# An antibody Fv against a helix-turn-helix regulator

A methionine projects from one helix of our target, a helix-turn-helix transcriptional regulator from Eggerthellaceae, and the starting antibody gathers all three heavy-chain CDRs around it.

Target: MNGDFKIGLGTAIRMRRAKANLKKEQFALMVGINRLTLRKIESGTANPQLDVLLKIANGLDVPISTLFFEGEALAREFAEKRPFA

Starting Fv: VH: DVQLQESGPSLVKPSQTLSLTCSVTGDSITLRIWSWIRKFPGNRLEYMGYVSAGGDASYNPSLKSRISITRDTSKNQYYLDLNSVTTEDTATYYCANWTGRYWGQGTLVTVSA VL: DIVLTQSPATLSVTPGNSVSLSCRASQSVGFALHWYQQKSHESPRLLIKAADTLVSGIPSRFSGSGSGTDFTLSINSVETEDFGMYFCQQRYNGRVTFGGGTKLEIK

That residue is Met30. The light chain covers the nearby turn at Asn21, and basic side chains meet Asp61. Antibody residues carry H: or L:, target residues have no prefix, and numbering is sequential along each chain. All structures and outcomes here are computed predictions, plausible but unverified by experiment.

## Design 1

Against the target, H:A53I + L:F31W is predicted to perform worse than the start, which remains the running best. In CDR-H2, H:Ile53 keeps alanine's backbone hydrogen bond to Met30 and contact with Val31, and adds Lys55. L:Trp31 lies against Lys19 as phenylalanine does. Surrounding hydrogen bonds are both gained and lost, leaving no obvious cause.

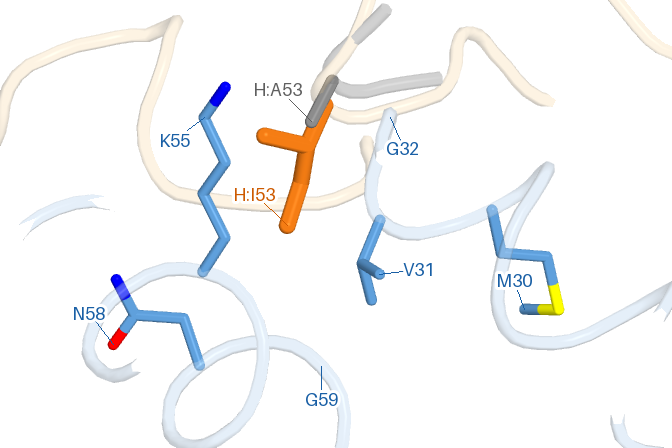
H:A53I near Met30, Val31 and Lys55, with the old side chain gray, the new one orange and target residues blue. Each close-up shows one of several predicted models, with close polar atoms joined by dashes; a bond that most other predictions lack is treated as absent in the text.

## Design 2

Should H:L31N + L:V96F be made, recognition is expected to deteriorate sharply. Beforehand, H:Leu31 rests on Asp51 and Lys55 and hydrogen-bonds to Asn58 through its backbone, while L:Val96 has no stable target contact. The variant cannot be placed reliably, so neither swap can be singled out.

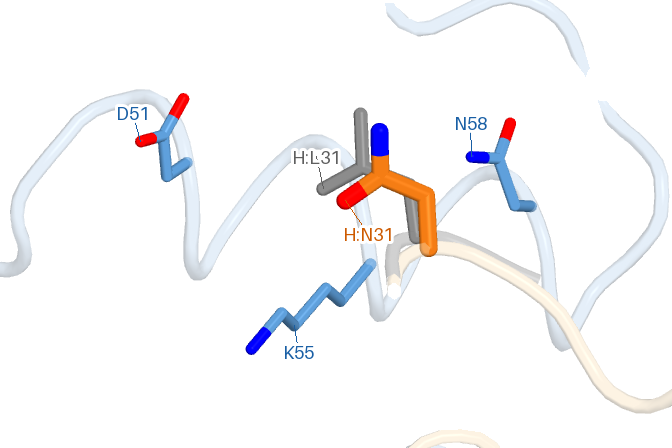
H:L31N beside Asp51, Lys55 and Asn58.

## Design 3

The H:A53I + L:Y92K variant shows better predicted binding and becomes the running best. H:Ile53 again reaches Lys55, and L:Lys92 stays against Asn21 without tyrosine's hydrogen bond. New bonds join H:Tyr50 to Gln26 and the L:Val29 backbone to Asn21. Much of this also happens in design 1, so the light-chain swaps probably account for the difference.

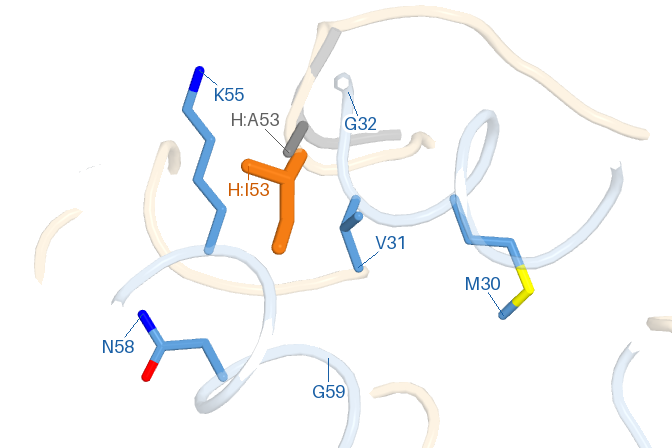
H:A53I with Met30, Val31 and Lys55.

## Design 4

H:R101K + L:G30H is predicted to perform on par with the running best and is not kept. The shorter H:Lys101 loses arginine's salt bridge to Asp61, while L:His30, like glycine, only grazes Asn21. That bridge seems dispensable here.

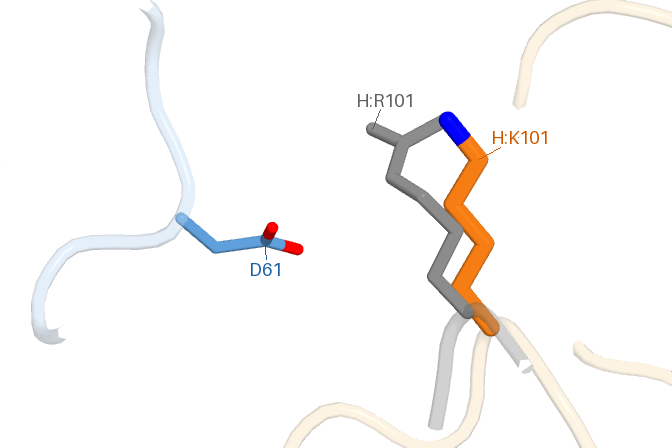
H:R101K beside Asp61.

## Design 5

With H:I53L + L:N93I, recognition is expected to fall steeply, and no dependable pose emerges. In the running best, L:Asn93 of CDR-L3 bonds backbone to backbone with Asn21, hydrogen-bonds to the Lys23 backbone, and lies against Lys23 and Gln26. Isoleucine lacks the amide that suits this polar turn, though leucine's different branching at H:53 may also matter.

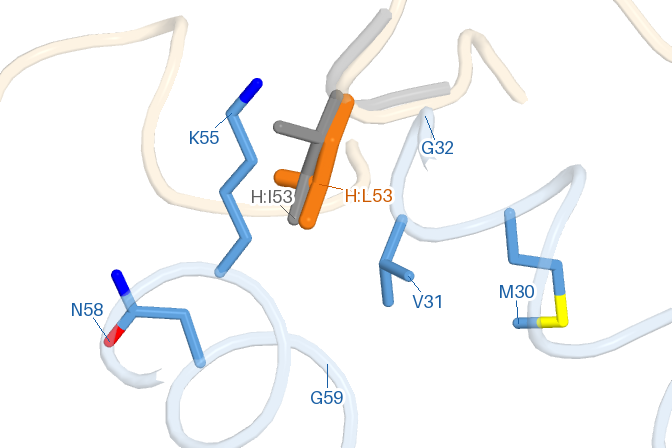
H:I53L near Met30, Val31 and Lys55.

## Design 6

The H:L31Q + H:I33W + H:R101K variant shows far poorer predicted binding, with no reliable placement. The original residues contact Asn58, Met30 and Asp61, respectively. Since design 4 tolerates the lysine, I suspect the CDR-H1 swaps, particularly a bulky indole where H:Ile33 meets Met30.

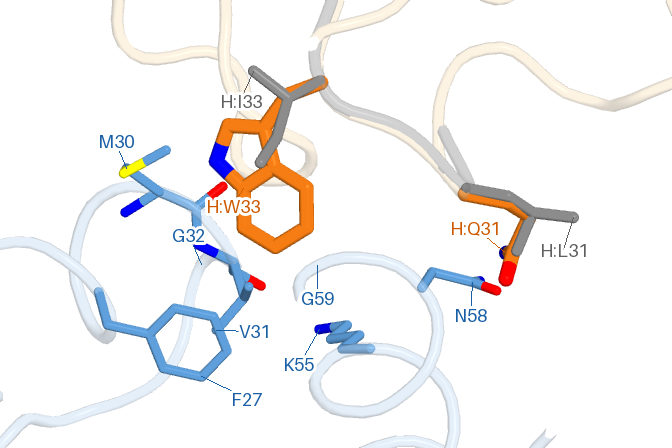
H:I33W + H:L31Q overlaid on the earlier pose, near Met30 and Asn58.

## Design 7

Against the target, H:Y50F + L:G30D + L:K92L is predicted to perform worse than the running best. H:Phe50 still touches Met30 but has no hydroxyl to offer Gln26. L:Asp30 brushes Asn21 and L:Leu92 rests on it, much like their predecessors. The missing hydrogen bond is a plausible cause, although L:Phe31 also leaves Lys19.

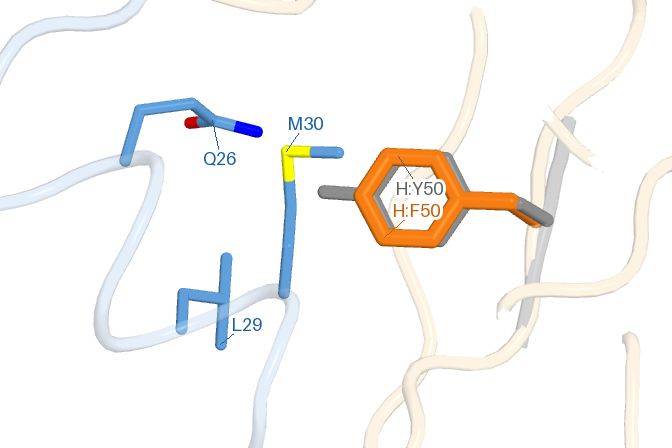
H:Y50F with Gln26, Leu29 and Met30.

## Design 8

Should H:Y50V + L:N93Y be made, modelled recognition deteriorates greatly. The small H:Val50 reaches neither Gln26 nor Met30, and L:Tyr93 trades asparagine's hydrogen bonds at the turn for contact with Leu29 and Met30. L:Val29 and L:Lys92 also release Asn21, suggesting that the light chain has slipped.

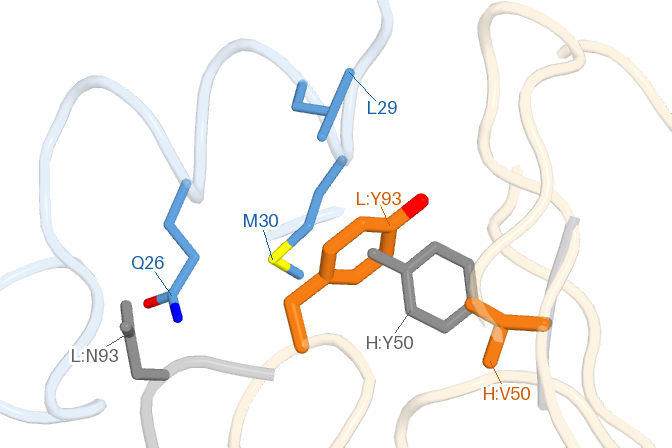
L:N93Y + H:Y50V near Gln26, Leu29 and Met30, with the old binder overlaid on the new pose.

## Design 9

The L:K49H + L:D52Y variant shows essentially unchanged predicted binding, and the running best stands. Framework residue L:Lys49 only skims Asp61, as L:Asp52 of CDR-L2 does Lys19, and neither replacement holds a contact. There is apparently little to lose at this edge.

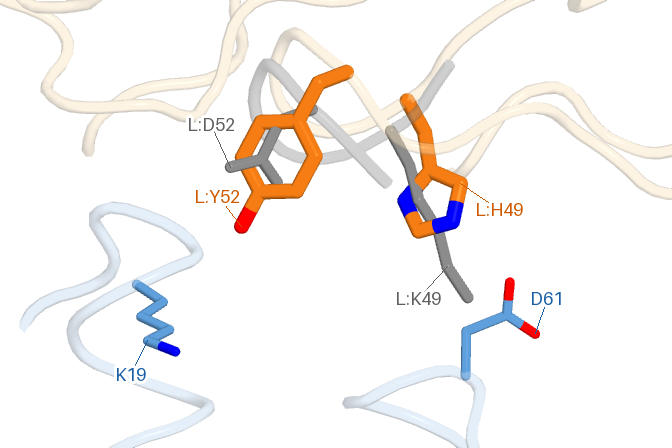
L:D52Y + L:K49H with Lys19 and Asp61.

## Design 10

L:A32S + L:V55E is predicted to outperform the running best, and both swaps carry forward. Where L:Ala32 of CDR-L1 simply touches Ala20, serine hydrogen-bonds to its backbone, supplying a polar partner with little added bulk. That is the likelier source of the gain, since neither residue at L:55 engages the target, but the swaps are not tested apart.

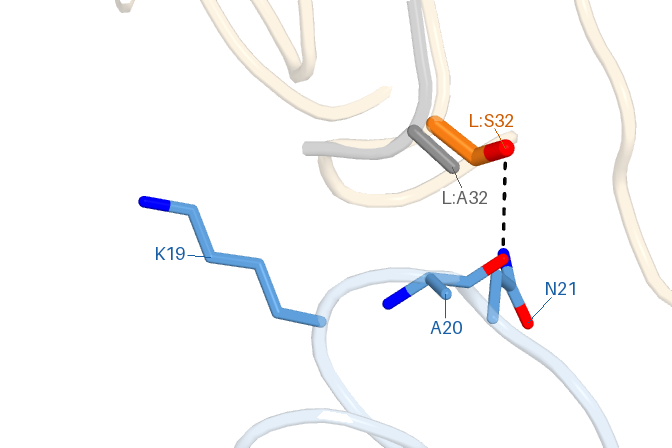
L:A32S beside Lys19, Ala20 and Asn21.

## Design 11

With H:L31Q + H:R32N + H:D56W, recognition is expected to deteriorate badly. H:Arg32 by now forms a salt bridge with Asp61, which the short, neutral asparagine loses. H:Gln31 retains the backbone bond to Asn58, and H:Trp56 turns a glancing contact with Leu29 into real packing. The lost charge pair may outweigh that added surface.

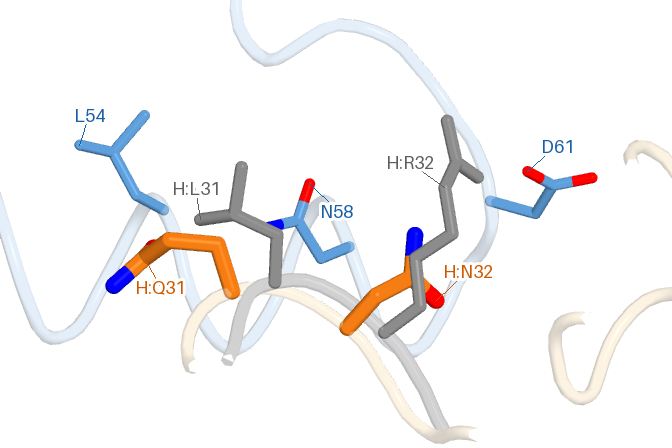
H:L31Q + H:R32N near Leu54, Asn58 and Asp61.

## Design 12

The H:D56E + H:W98F variant shows about the same predicted binding and is set aside. H:Glu56 remains at the fringe of Leu29, and in CDR-H3, H:Phe98 takes over tryptophan's contact with Met30. Methionine packs well against aromatic faces, and the smaller ring appears sufficient.

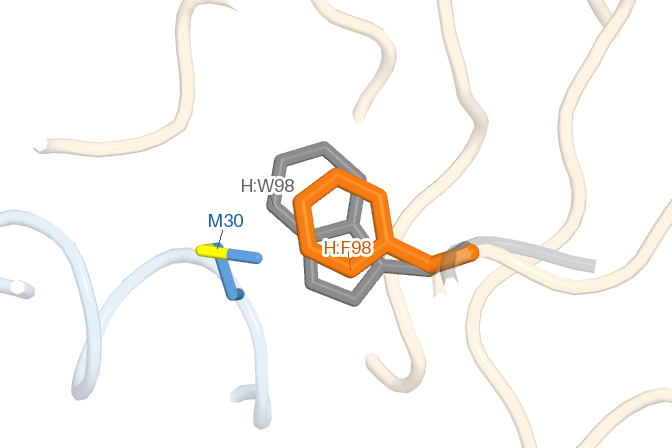
H:W98F against Met30.

## Design 13

Against the target, H:W98F + L:R95K is predicted to match the running best, which stays. Phenylalanine again preserves the Met30 contact, and neither side chain at L:95 steadily touches the target. This strengthens the case that either ring serves at H:98.

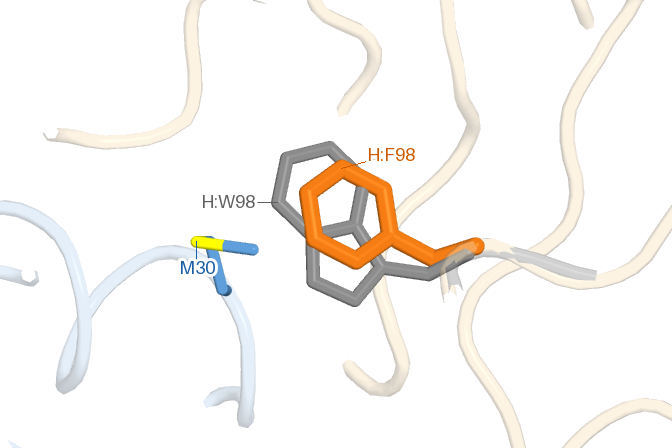
H:W98F beside Met30.

## Design 14

Should H:L31N + L:N93L be made, predicted recognition drops sharply. H:Asn31 keeps the backbone bond to Asn58. L:Leu93 keeps its own to Asn21 and still touches Lys23, but loses the Lys23 hydrogen bond and the Gln26 contact. Leucine is close to asparagine in size, which points toward the missing amide.

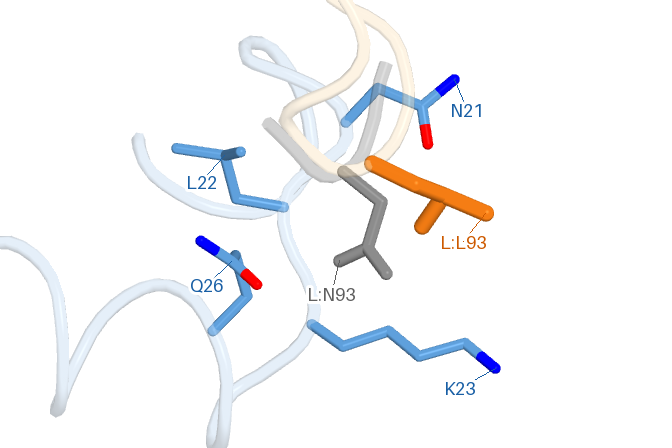
L:N93L with Asn21, Lys23 and Gln26.

## Design 15

The L:K92L + L:N93Y variant shows much poorer predicted binding. L:Leu92 still lies on Asn21, but L:Tyr93 gives up the Lys23 hydrogen bond and the Gln26 contact. CDR-L1 also loses its hold on Lys19 and Ala20 through L:Phe31 and L:Ser32, perhaps because the large ring disturbs the neighboring loop's fit.

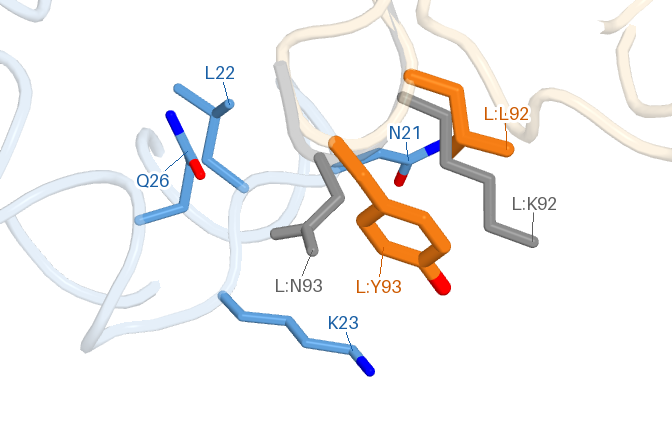
L:N93Y + L:K92L near Asn21, Lys23 and Gln26.

## Design 16

H:I53V + L:K92Y is predicted to perform far worse than the running best, and its pose is uncertain. H:Ile53 here spans Val31, Lys55 and Asn58, a patch valine may be too short to fill. Restoring tyrosine beside Asn21 also undoes part of design 3, so either swap could contribute.

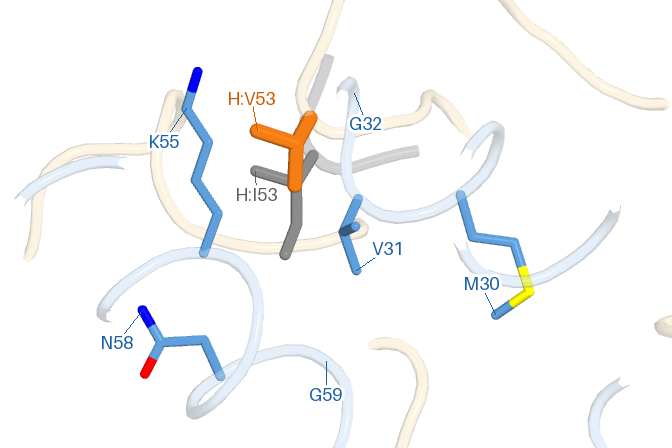
H:I53V with Val31, Lys55 and Asn58.

## Design 17

With H:I33W + L:R91S + L:G94I, recognition is expected to worsen greatly, and no trustworthy pose results. As in design 6, tryptophan may crowd Met30 where isoleucine fits. L:Arg91 and L:Gly94 make only marginal contacts around Leu22, but replacing them could reshape CDR-L3.

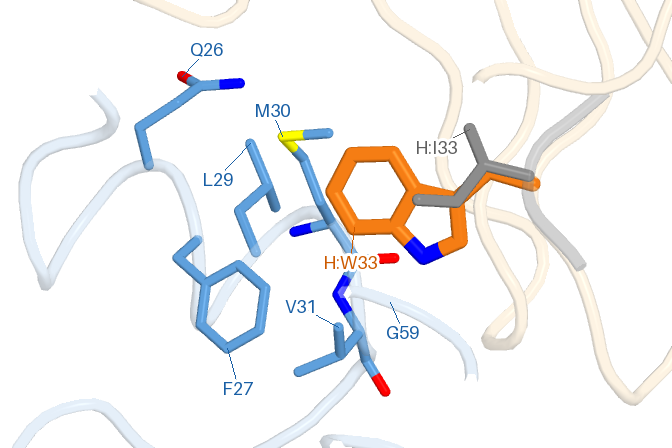
H:I33W overlaid on the earlier pose, near Phe27, Met30 and Val31.

## Design 18

The H:I29V + H:L31N + H:W98F variant shows better predicted binding and is kept. H:Val29, like isoleucine, has no stable target contact, H:Asn31 retains the backbone bond to Asn58, and H:Phe98 stays on Met30. These contacts do not explain the gain. The result does suggest that the light-chain swaps are the main trouble in designs 2 and 14.

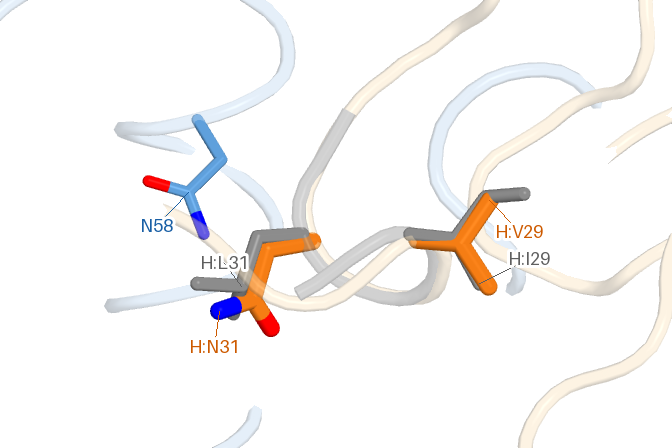
H:L31N + H:I29V near Asn58.

## What the target wants

Design 18 is the overall best, with far better predicted binding than the start and a confidently modelled interface. It carries H:I29V + H:L31N + H:A53I + H:W98F + L:A32S + L:V55E + L:Y92K.

Final Fv: VH: DVQLQESGPSLVKPSQTLSLTCSVTGDSVTNRIWSWIRKFPGNRLEYMGYVSIGGDASYNPSLKSRISITRDTSKNQYYLDLNSVTTEDTATYYCANFTGRYWGQGTLVTVSA VL: DIVLTQSPATLSVTPGNSVSLSCRASQSVGFSLHWYQQKSHESPRLLIKAADTLESGIPSRFSGSGSGTDFTLSINSVETEDFGMYFCQQRKNGRVTFGGGTKLEIK

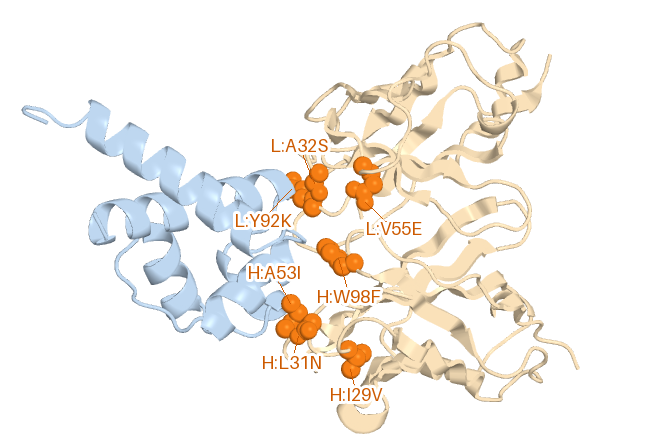
The final complex, with the target pale blue, the binder pale orange and side chains that differ from the start as orange spheres.

The predictions favor a snug, largely hydrophobic collar around Met30: isoleucine at H:33, phenylalanine or tryptophan at H:98, and tyrosine at H:50, whose hydroxyl also reaches Gln26. Alongside, H:Ile53 bonds to the Met30 backbone and covers Val31.

Along Ala20 to Lys23 they favor polar partners, namely L:Ser32, L:Lys92 and especially L:Asn93. Asp61 is met by H:Thr99 and the positive charges of H:Arg32 and H:Arg101, although the latter's bridge looks expendable.

The models argue against tryptophan at H:33, hydrophobic replacements for L:Asn93, leucine or valine at H:53, and removing the H:Tyr50 hydroxyl or the H:Arg32 charge. Each of these swaps appears only in company with others, so the warnings remain inferences, best supported at L:93.